The starting design was a nanobody that lay against SoxS, a protein from Hyphomicrobiales, using its three CDR loops and part of its framework.

Target sequence: MFHSRSCPWCAAWDRDIGPVYGKTPEGRLLTLRRVDADRSTDGGVRLSRPVDVTPTFVIVACGREVGRITGYPGEDHFWGLLGIEIERLRTTLATKC

Starting nanobody: EVQLQASGGGLVQAGGSLRLSCAASRSLSDFIVWGWYRQAPGKQRELVASIDYDGDTQYPDSVKGRFAISRDNAENTVYLQMNSLKPEDTAVYYCNTFNQADGSFWGQGTQVTVSS

Predicted structure:
Amino acid sequence: MFHSRSCPWCAAWDRDIGPVYGKTPEGRLLTLRRVDADRSTDGGVRLSRPVDVTPTFVIVACGREVGRITGYPGEDHFWGLLGIEIERLRTTLATKC
Amino acid sequence: EVQLQASGGGLVQAGGSLRLSCAASRSLSDFIVWGWYRQAPGKQRELVASIDYDGDTQYPDSVKGRFAISRDNAENTVYLQMNSLKPEDTAVYYCNTFNQADGSFWGQGTQVTVSS
Repeated sequence: MFHSRSCPWCAAWDRDIGPVYGKTPEGRLLTLRRVDADRSTDGGVRLSRPVDVTPTFVIVACGREVGRITGYPGEDHFWGLLGIEIERLRTTLATKC
Repeated sequence: EVQLQASGGGLVQAGGSLRLSCAASRSLSDFIVWGWYRQAPGKQRELVASIDYDGDTQYPDSVKGRFAISRDNAENTVYLQMNSLKPEDTAVYYCNTFNQADGSFWGQGTQVTVSS
């Protein structure tokens, strides 16, 4: 999760999803790592394109971006897109580096 | 701030097609993601299509290959083309957009009813 200090929608995610994320099958499969976008442009990840918006959730396999969720319109958006990305990436996420 | 007006719903037979429209009161270039959602009675609202500012689209498996989201920046309108409609697609459909400064904006729903 790329976030910034003055990001109301990052705070909204932390309120809505943060408390439960690690308890979900999705959260166990994809461990959340936070990146301060004010201090790092890529968080040590080979990005497919720059992160210009916070929050942005980059899905990483073997140190590279394999998927992305841009913004946080709400819980339905986040869970919907995360589920779609997991299904699309199922083989990729199972592959050893 | 933006006003979103969703339209194009109606009654259609199974196997039919509809195109929903979401007209925005300001330029689509001011926003970073657009989505179509649906909510059937007694069910939670679900995302059925998403398009971001780079043009990347995403769909759940339940509609993939049947629904297509697009946007027309000249008309400030986002579309949802729904083909091969099934009775389980019956719901109120909502459009939504988001920008980082102002957050999320929703249109009013448009009813889609698919008869067997």

All structures and outcomes here came from comparing computer predictions, and none was measured. Numbering runs sequentially along each chain, not by an antibody scheme.

In CDR3, Phe98 nestled among the target's Trp9, Gly71, Tyr72 and Pro73. The CDR2 residues Asp52, Asp54 and Asp56 formed salt bridges with target Arg49. From the framework, Tyr37, Arg45, Leu47 and Pro60 met the target helix bearing Asp76, His77, Leu81 and Ile84. Each mutant was made from the best nanobody so far, the incumbent.

The first mutation was glutamine 100 to threonine in CDR3. The glutamine had touched target Val53 and hydrogen-bonded to Trp9 and Thr54. Against the incumbent, the mutant lost on predicted affinity. It had no reliable pose, possibly because threonine was too short to reach target Thr54.

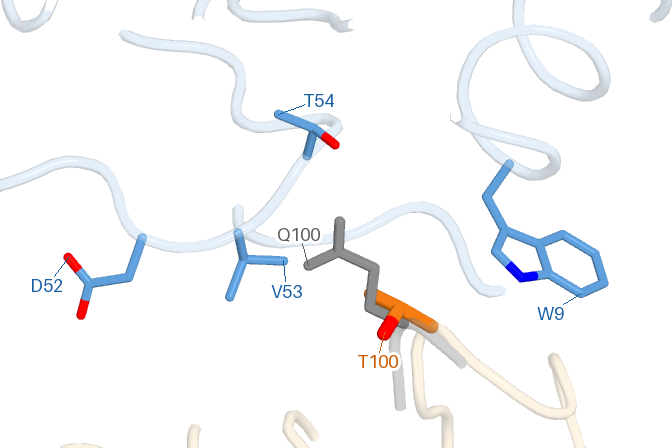
Glutamine 100 to threonine, with the old side chain gray, the new one orange, and target Trp9, Asp52, Val53 and Thr54 blue. Here and below, any dashes link polar atoms that lie close in one sampled model; the text follows the consensus of the predictions, so the two can differ.

Serine 50 to glutamine changed a CDR2 residue that grazed target His77 and Leu81. The computed verdict was a loss. The complex could not be modelled with confidence, leaving the cause unclear.

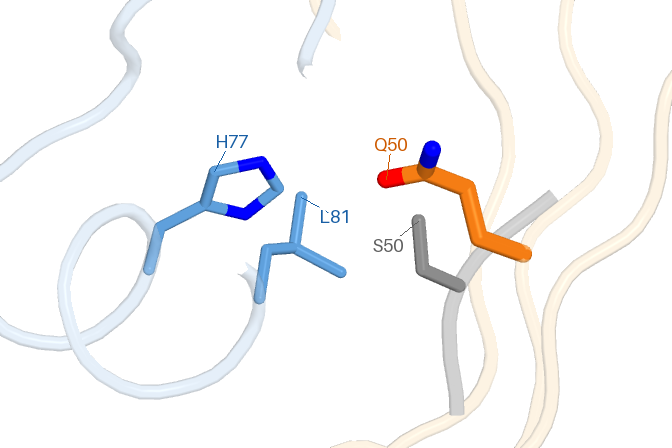
Serine 50 to glutamine beside target His77 and Leu81.

Asparagine 96 to arginine and glycine 103 to proline altered CDR3 residues that brushed target Pro73 and Trp9, respectively. This mutant was predicted to be the weaker binder. Its placement was uncertain, and either arginine's bulk or proline's rigidity could have disturbed the loop.

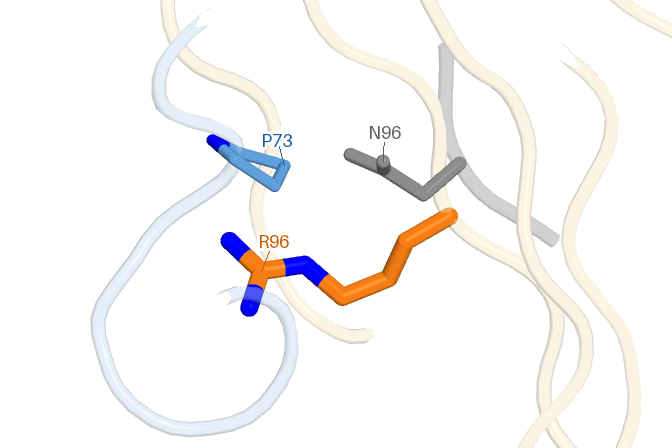
Asparagine 96 to arginine near target Pro73.

Glycine 103 to arginine came alone, at the same light contact with target Trp9. Predicted affinity declined. No dependable pose emerged, but glycine permits backbone angles that other residues resist, and the loop may have needed them.

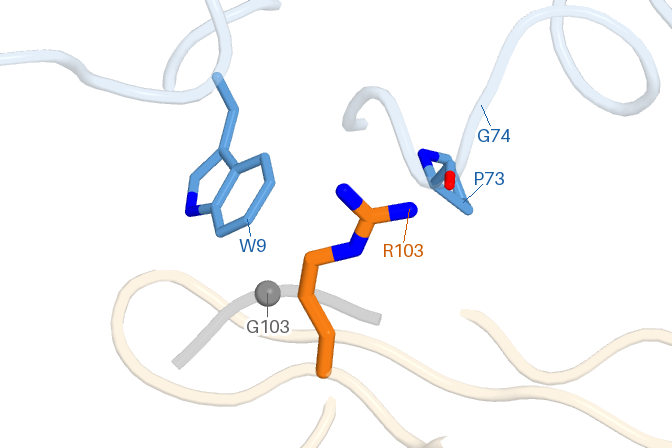
Glycine 103 to arginine, laid onto the earlier design's pose, with target Trp9, Pro73 and Gly74.

Tyrosine 59 to aspartate replaced a CDR2 ring that skimmed target Ile84. The mutant roughly tied on predicted affinity and was not kept. Aspartate stayed equally peripheral, suggesting that this side chain mattered little. Elsewhere, binder Tyr53 met target Val53 and binder Thr57 gained a backbone hydrogen bond to target Arg88, without evident benefit.

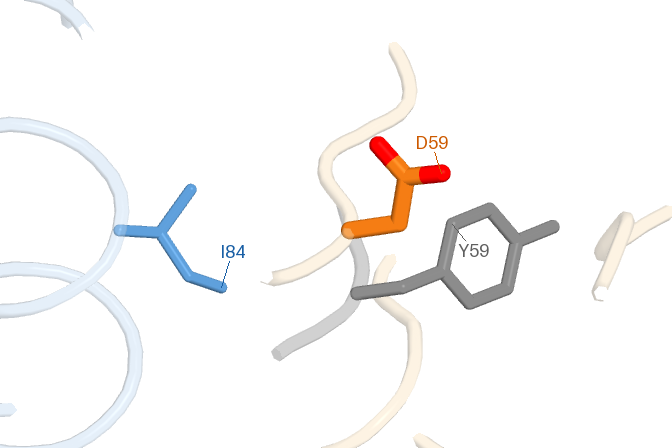
Tyrosine 59 to aspartate near target Ile84.

Aspartate 102 to leucine removed a CDR3 charge at the fringe of target Trp9. The prediction came back as a loss. There was no trustworthy pose, and so faint an original contact offered no explanation.

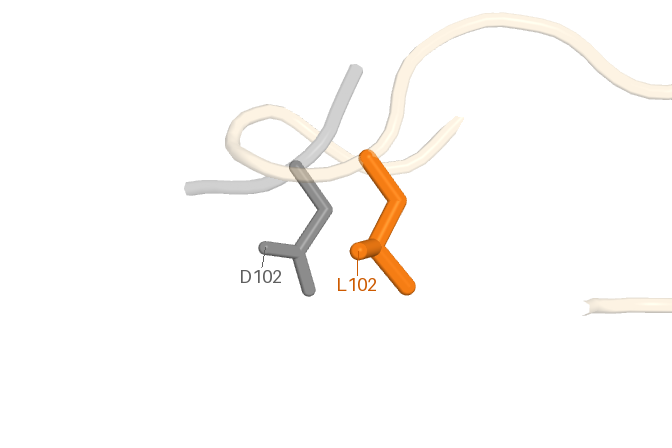
Aspartate 102 to leucine, with no target residue close enough to draw.

Aspartate 54 to glutamate came with serine 104 to valine. The CDR2 aspartate had bridged to target Arg49, and the CDR3 serine had rested on target Pro73. The mutant was the stronger binder in prediction and became the incumbent. Both contacts persisted. Glutamate's reach may have eased the salt bridge, or valine may have better suited the nonpolar proline ring.

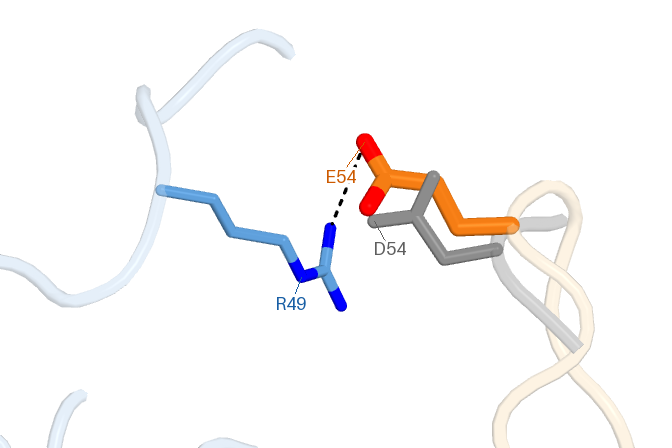
Aspartate 54 to glutamate beside target Arg49.

Serine 50 to alanine accompanied phenylalanine 98 to aspartate. The serine had only grazed the target helix, whereas the ring had pressed against target Trp9, Gly71, Tyr72 and Pro73. Predicted affinity fell steeply. No reliable pose remained. Putting a charge where an aromatic ring had packed was the likelier cause, although the mutations were not separated.

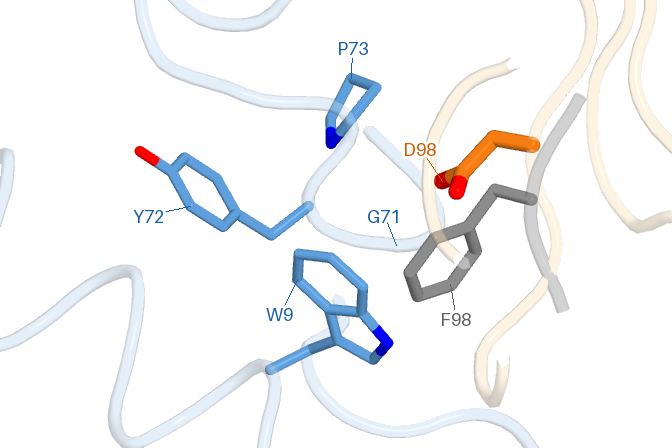
Phenylalanine 98 to aspartate among target Trp9, Gly71, Tyr72 and Pro73.

Glutamine 58 to threonine was paired with asparagine 99 to tryptophan. The CDR2 glutamine had touched target Leu81 and hydrogen-bonded to Glu85, while the CDR3 asparagine skirted target Trp9. The pair lost to the incumbent on modelled affinity. With the pose uncertain, a broken hydrogen bond and a crowded CDR3 both remained plausible.

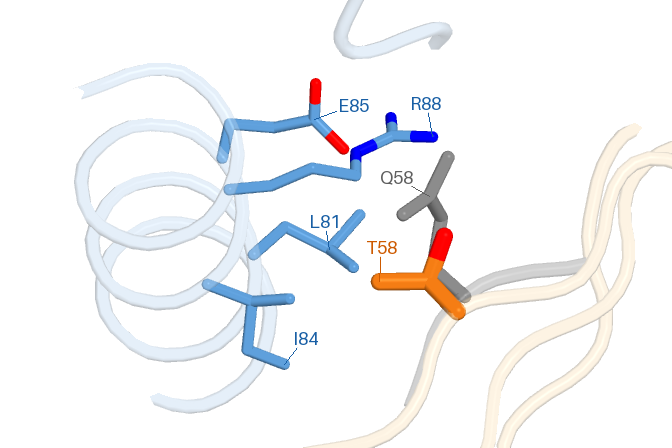
Glutamine 58 to threonine near target Leu81, Ile84, Glu85 and Arg88.

Phenylalanine 98 to tryptophan changed the ring lying against target Trp9 and Gly71 through Pro73. The computed verdict was a gain, and the mutation was kept. Tryptophan retained those partners, reached target Val53 and Pro55, and hydrogen-bonded to the backbone of target Tyr72. Its broader ring and NH donor probably outweighed losses elsewhere, between binder Val33 and target His77 and between binder Gln100 and target Trp9.

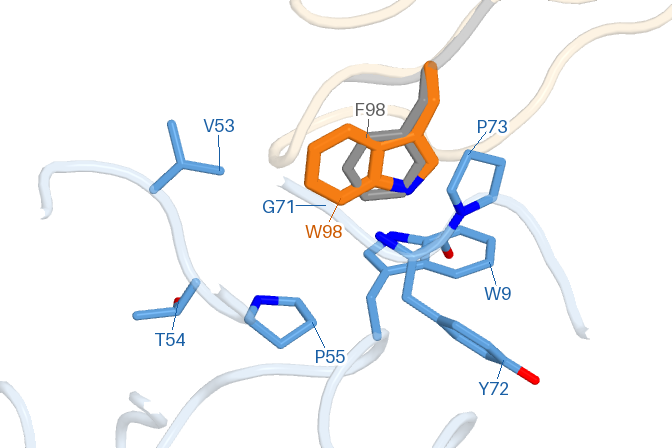
Phenylalanine 98 to tryptophan among target Trp9, Val53, Pro55, Tyr72 and Pro73.

Aspartate 52 to phenylalanine and glutamate 54 to methionine replaced binder acids that paired with target Arg49. The result was a weaker predicted binder. Phe52 leaned on target Thr70, but Met54 found no steady partner. The new packing apparently did not repay the lost salt bridges.

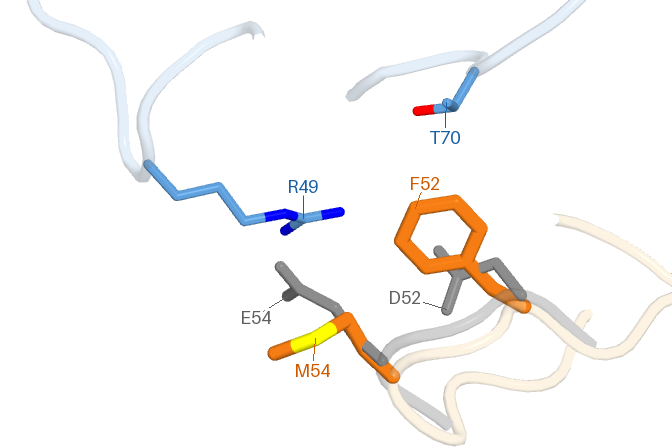
Binder aspartate 52 to phenylalanine and glutamate 54 to methionine, with target Arg49 and Thr70.

Aspartate 56 to tyrosine and glycine 103 to methionine changed another partner of target Arg49 and the residue bordering target Trp9. Computed affinity dropped sharply. Both newcomers made only glancing contact, and binder Tyr53 lost a hydrogen bond to target Asp52. The missing salt bridge, the missing glycine or both could have been responsible.

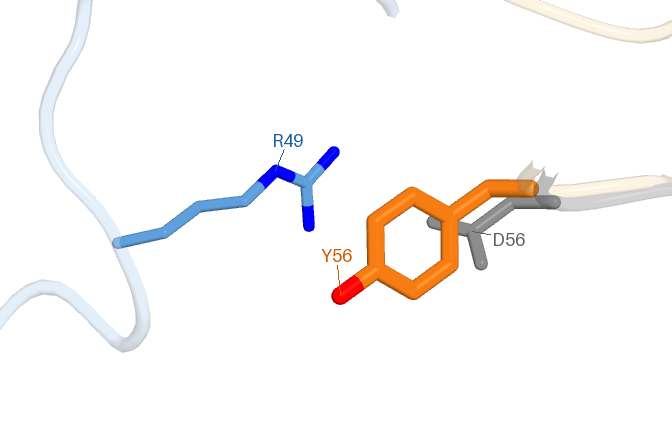
Aspartate 56 to tyrosine beside target Arg49.

Aspartate 56 to glutamine came with glutamine 58 to valine. The aspartate had bridged to target Arg49, and Gln58 had engaged target Leu81, Ile84 and Glu85. The mutant trailed the incumbent on predicted affinity. Valine kept the nonpolar contacts, but the salt bridge and the hydrogen bond to Glu85 disappeared, which probably explained the cost.

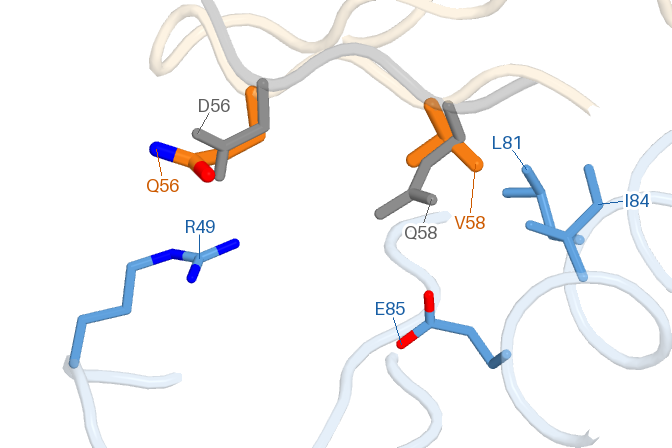
Glutamine 58 to valine and aspartate 56 to glutamine, with target Arg49, Leu81, Ile84 and Glu85.

Serine 50 to asparagine and tyrosine 53 to arginine both lay in CDR2. The serine had brushed target His77 and Leu81, and the tyrosine had hydrogen-bonded to target Asp52. The verdict was a predicted gain, making this the incumbent. Asn50 settled against target Leu81, and Arg53 formed a salt bridge with target Asp52. Together they seemingly outweighed lost polar links from binder Asp56, Gln58 and Gln100.

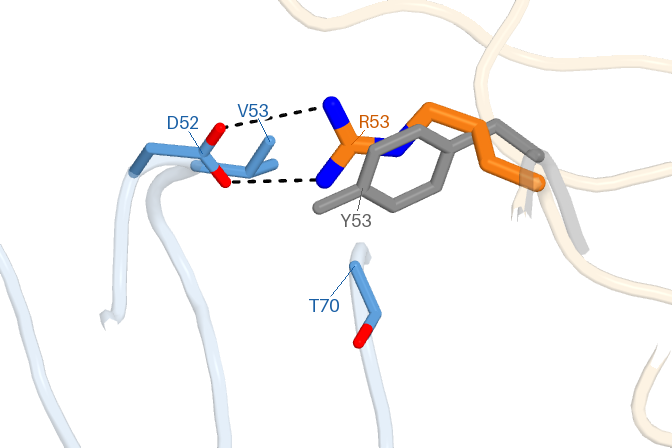
Tyrosine 53 to arginine near target Asp52, Val53 and Thr70.

Valine 33 to serine, in CDR1, and asparagine 50 to tyrosine changed residues resting on target His77 and Leu81, respectively. This mutant was expected to bind more weakly. Serine scarcely reached His77, while tyrosine held Leu81. Despite new framework contacts farther along the helix, binder Tyr37 and Gln58 lost packing there, suggesting a poorer fit.

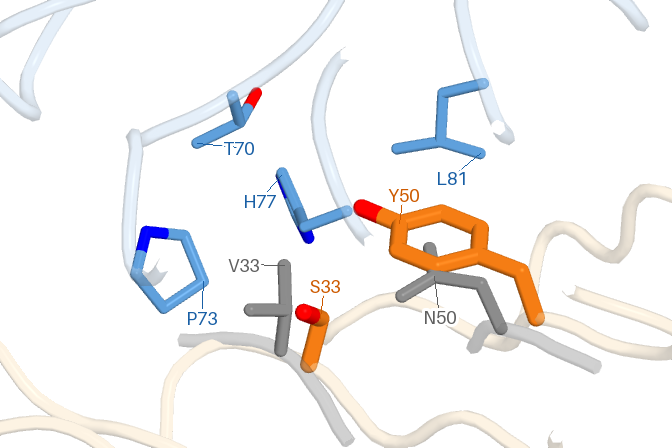
Asparagine 50 to tyrosine and valine 33 to serine, with target Thr70, Pro73, His77 and Leu81.

Asparagine 50 to leucine and aspartate 102 to isoleucine replaced polar residues lying against target Leu81 and near target Trp9. Predicted affinity hardly moved, so the incumbent stayed. Leucine touched target His77 and Leu81, isoleucine had no stable partner, and binder Asp52 lost its bridge to target Arg49. Gains and losses may have cancelled.

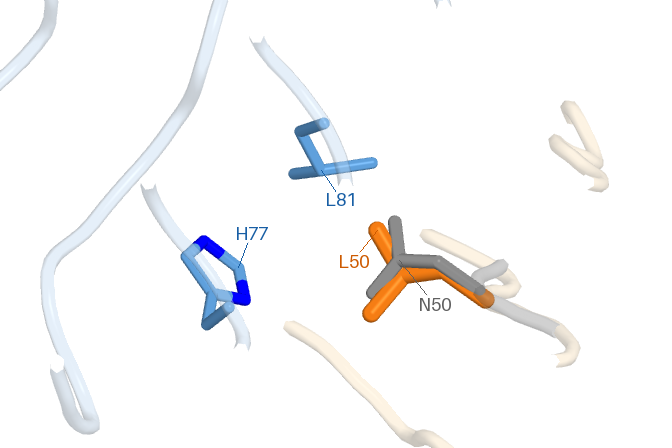
Asparagine 50 to leucine beside target His77 and Leu81.

Asparagine 50 to serine was combined with tryptophan 98 to glycine. The asparagine had touched target Leu81, and the ring had spanned target Trp9, Val53 and Gly71 through Pro73. The mutant lost heavily on predicted affinity. Both replacements only skimmed the target. Since serine had served in earlier incumbents, removal of the ring was probably the main cause.

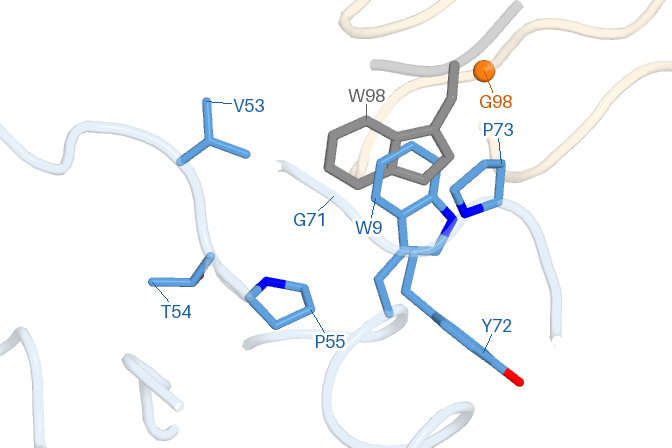
Tryptophan 98 to glycine among target Trp9, Val53, Gly71, Tyr72 and Pro73.

Isoleucine 32 to valine and glycine 103 to leucine altered a CDR1 contact with target Val53 and the faint one with target Trp9. The computed verdict was a large loss. Both contacts survived, though binder Tyr37 no longer packed against target His77, which hardly explained such a drop. The other mutants at 103 pointed toward the missing glycine, without clearing valine.

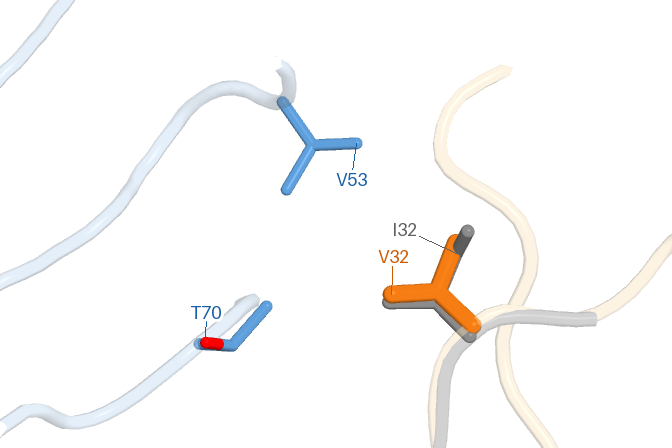
Isoleucine 32 to valine near target Val53 and Thr70.

Valine 33 to phenylalanine came with aspartate 102 to glutamate. The valine had rested on target His77, and the aspartate had grazed target Trp9. The mutant was predicted to be the stronger binder and was kept. Phe33 covered both target Pro73 and His77, while Glu102 stayed peripheral. Binder Ile32 also reached target Thr70, although binder Asp52 lost its salt bridge. Wider aromatic packing was a plausible reason, but neither mutation was tested alone.

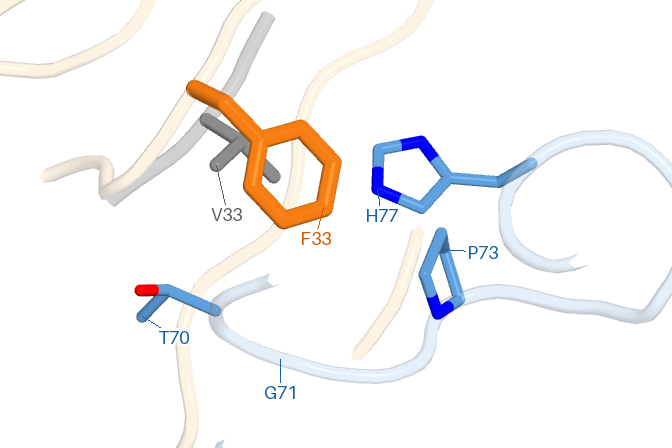
Valine 33 to phenylalanine near target Thr70, Gly71, Pro73 and His77.

That mutant was the best design overall, with a confidently modelled interface and far better predicted binding than the start. It carried Phe33, Asn50, Arg53, Glu54, Trp98, Glu102 and Val104.

Final nanobody: EVQLQASGGGLVQAGGSLRLSCAASRSLSDFIFWGWYRQAPGKQRELVANIDREGDTQYPDSVKGRFAISRDNAENTVYLQMNSLKPEDTAVYYCNTWNQAEGVFWGQGTQVTVSS

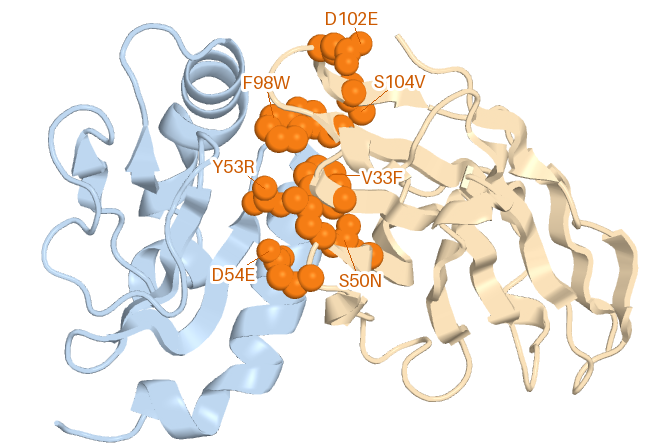
The final complex, with the target pale blue, the binder pale orange and side chains that differ from the start as orange spheres.

The predictions most clearly favored a large aromatic at binder position 98, ideally tryptophan, which packed between target Trp9 and the Gly71 to Pro73 loop and bonded to that loop's backbone. In paired mutations, they also favored an aromatic at 33 over target Pro73 and His77, a small nonpolar residue at 104, and complementary CDR2 charges: arginine at 53 for target Asp52 and glutamate at 54 for target Arg49. Asparagine or leucine appeared acceptable at 50. Binder Ile32, Gln58 and Gln100 were worth retaining, and the unmutated framework residues Tyr37, Arg45, Leu47 and Pro60 continued to hold the target helix.

The predictions argued against removing the ring at 98, shortening Gln100 to threonine, or trading the acids facing target Arg49 for neutral residues. They also disfavored every mutant that replaced binder Gly103, even though it scarcely touched the target.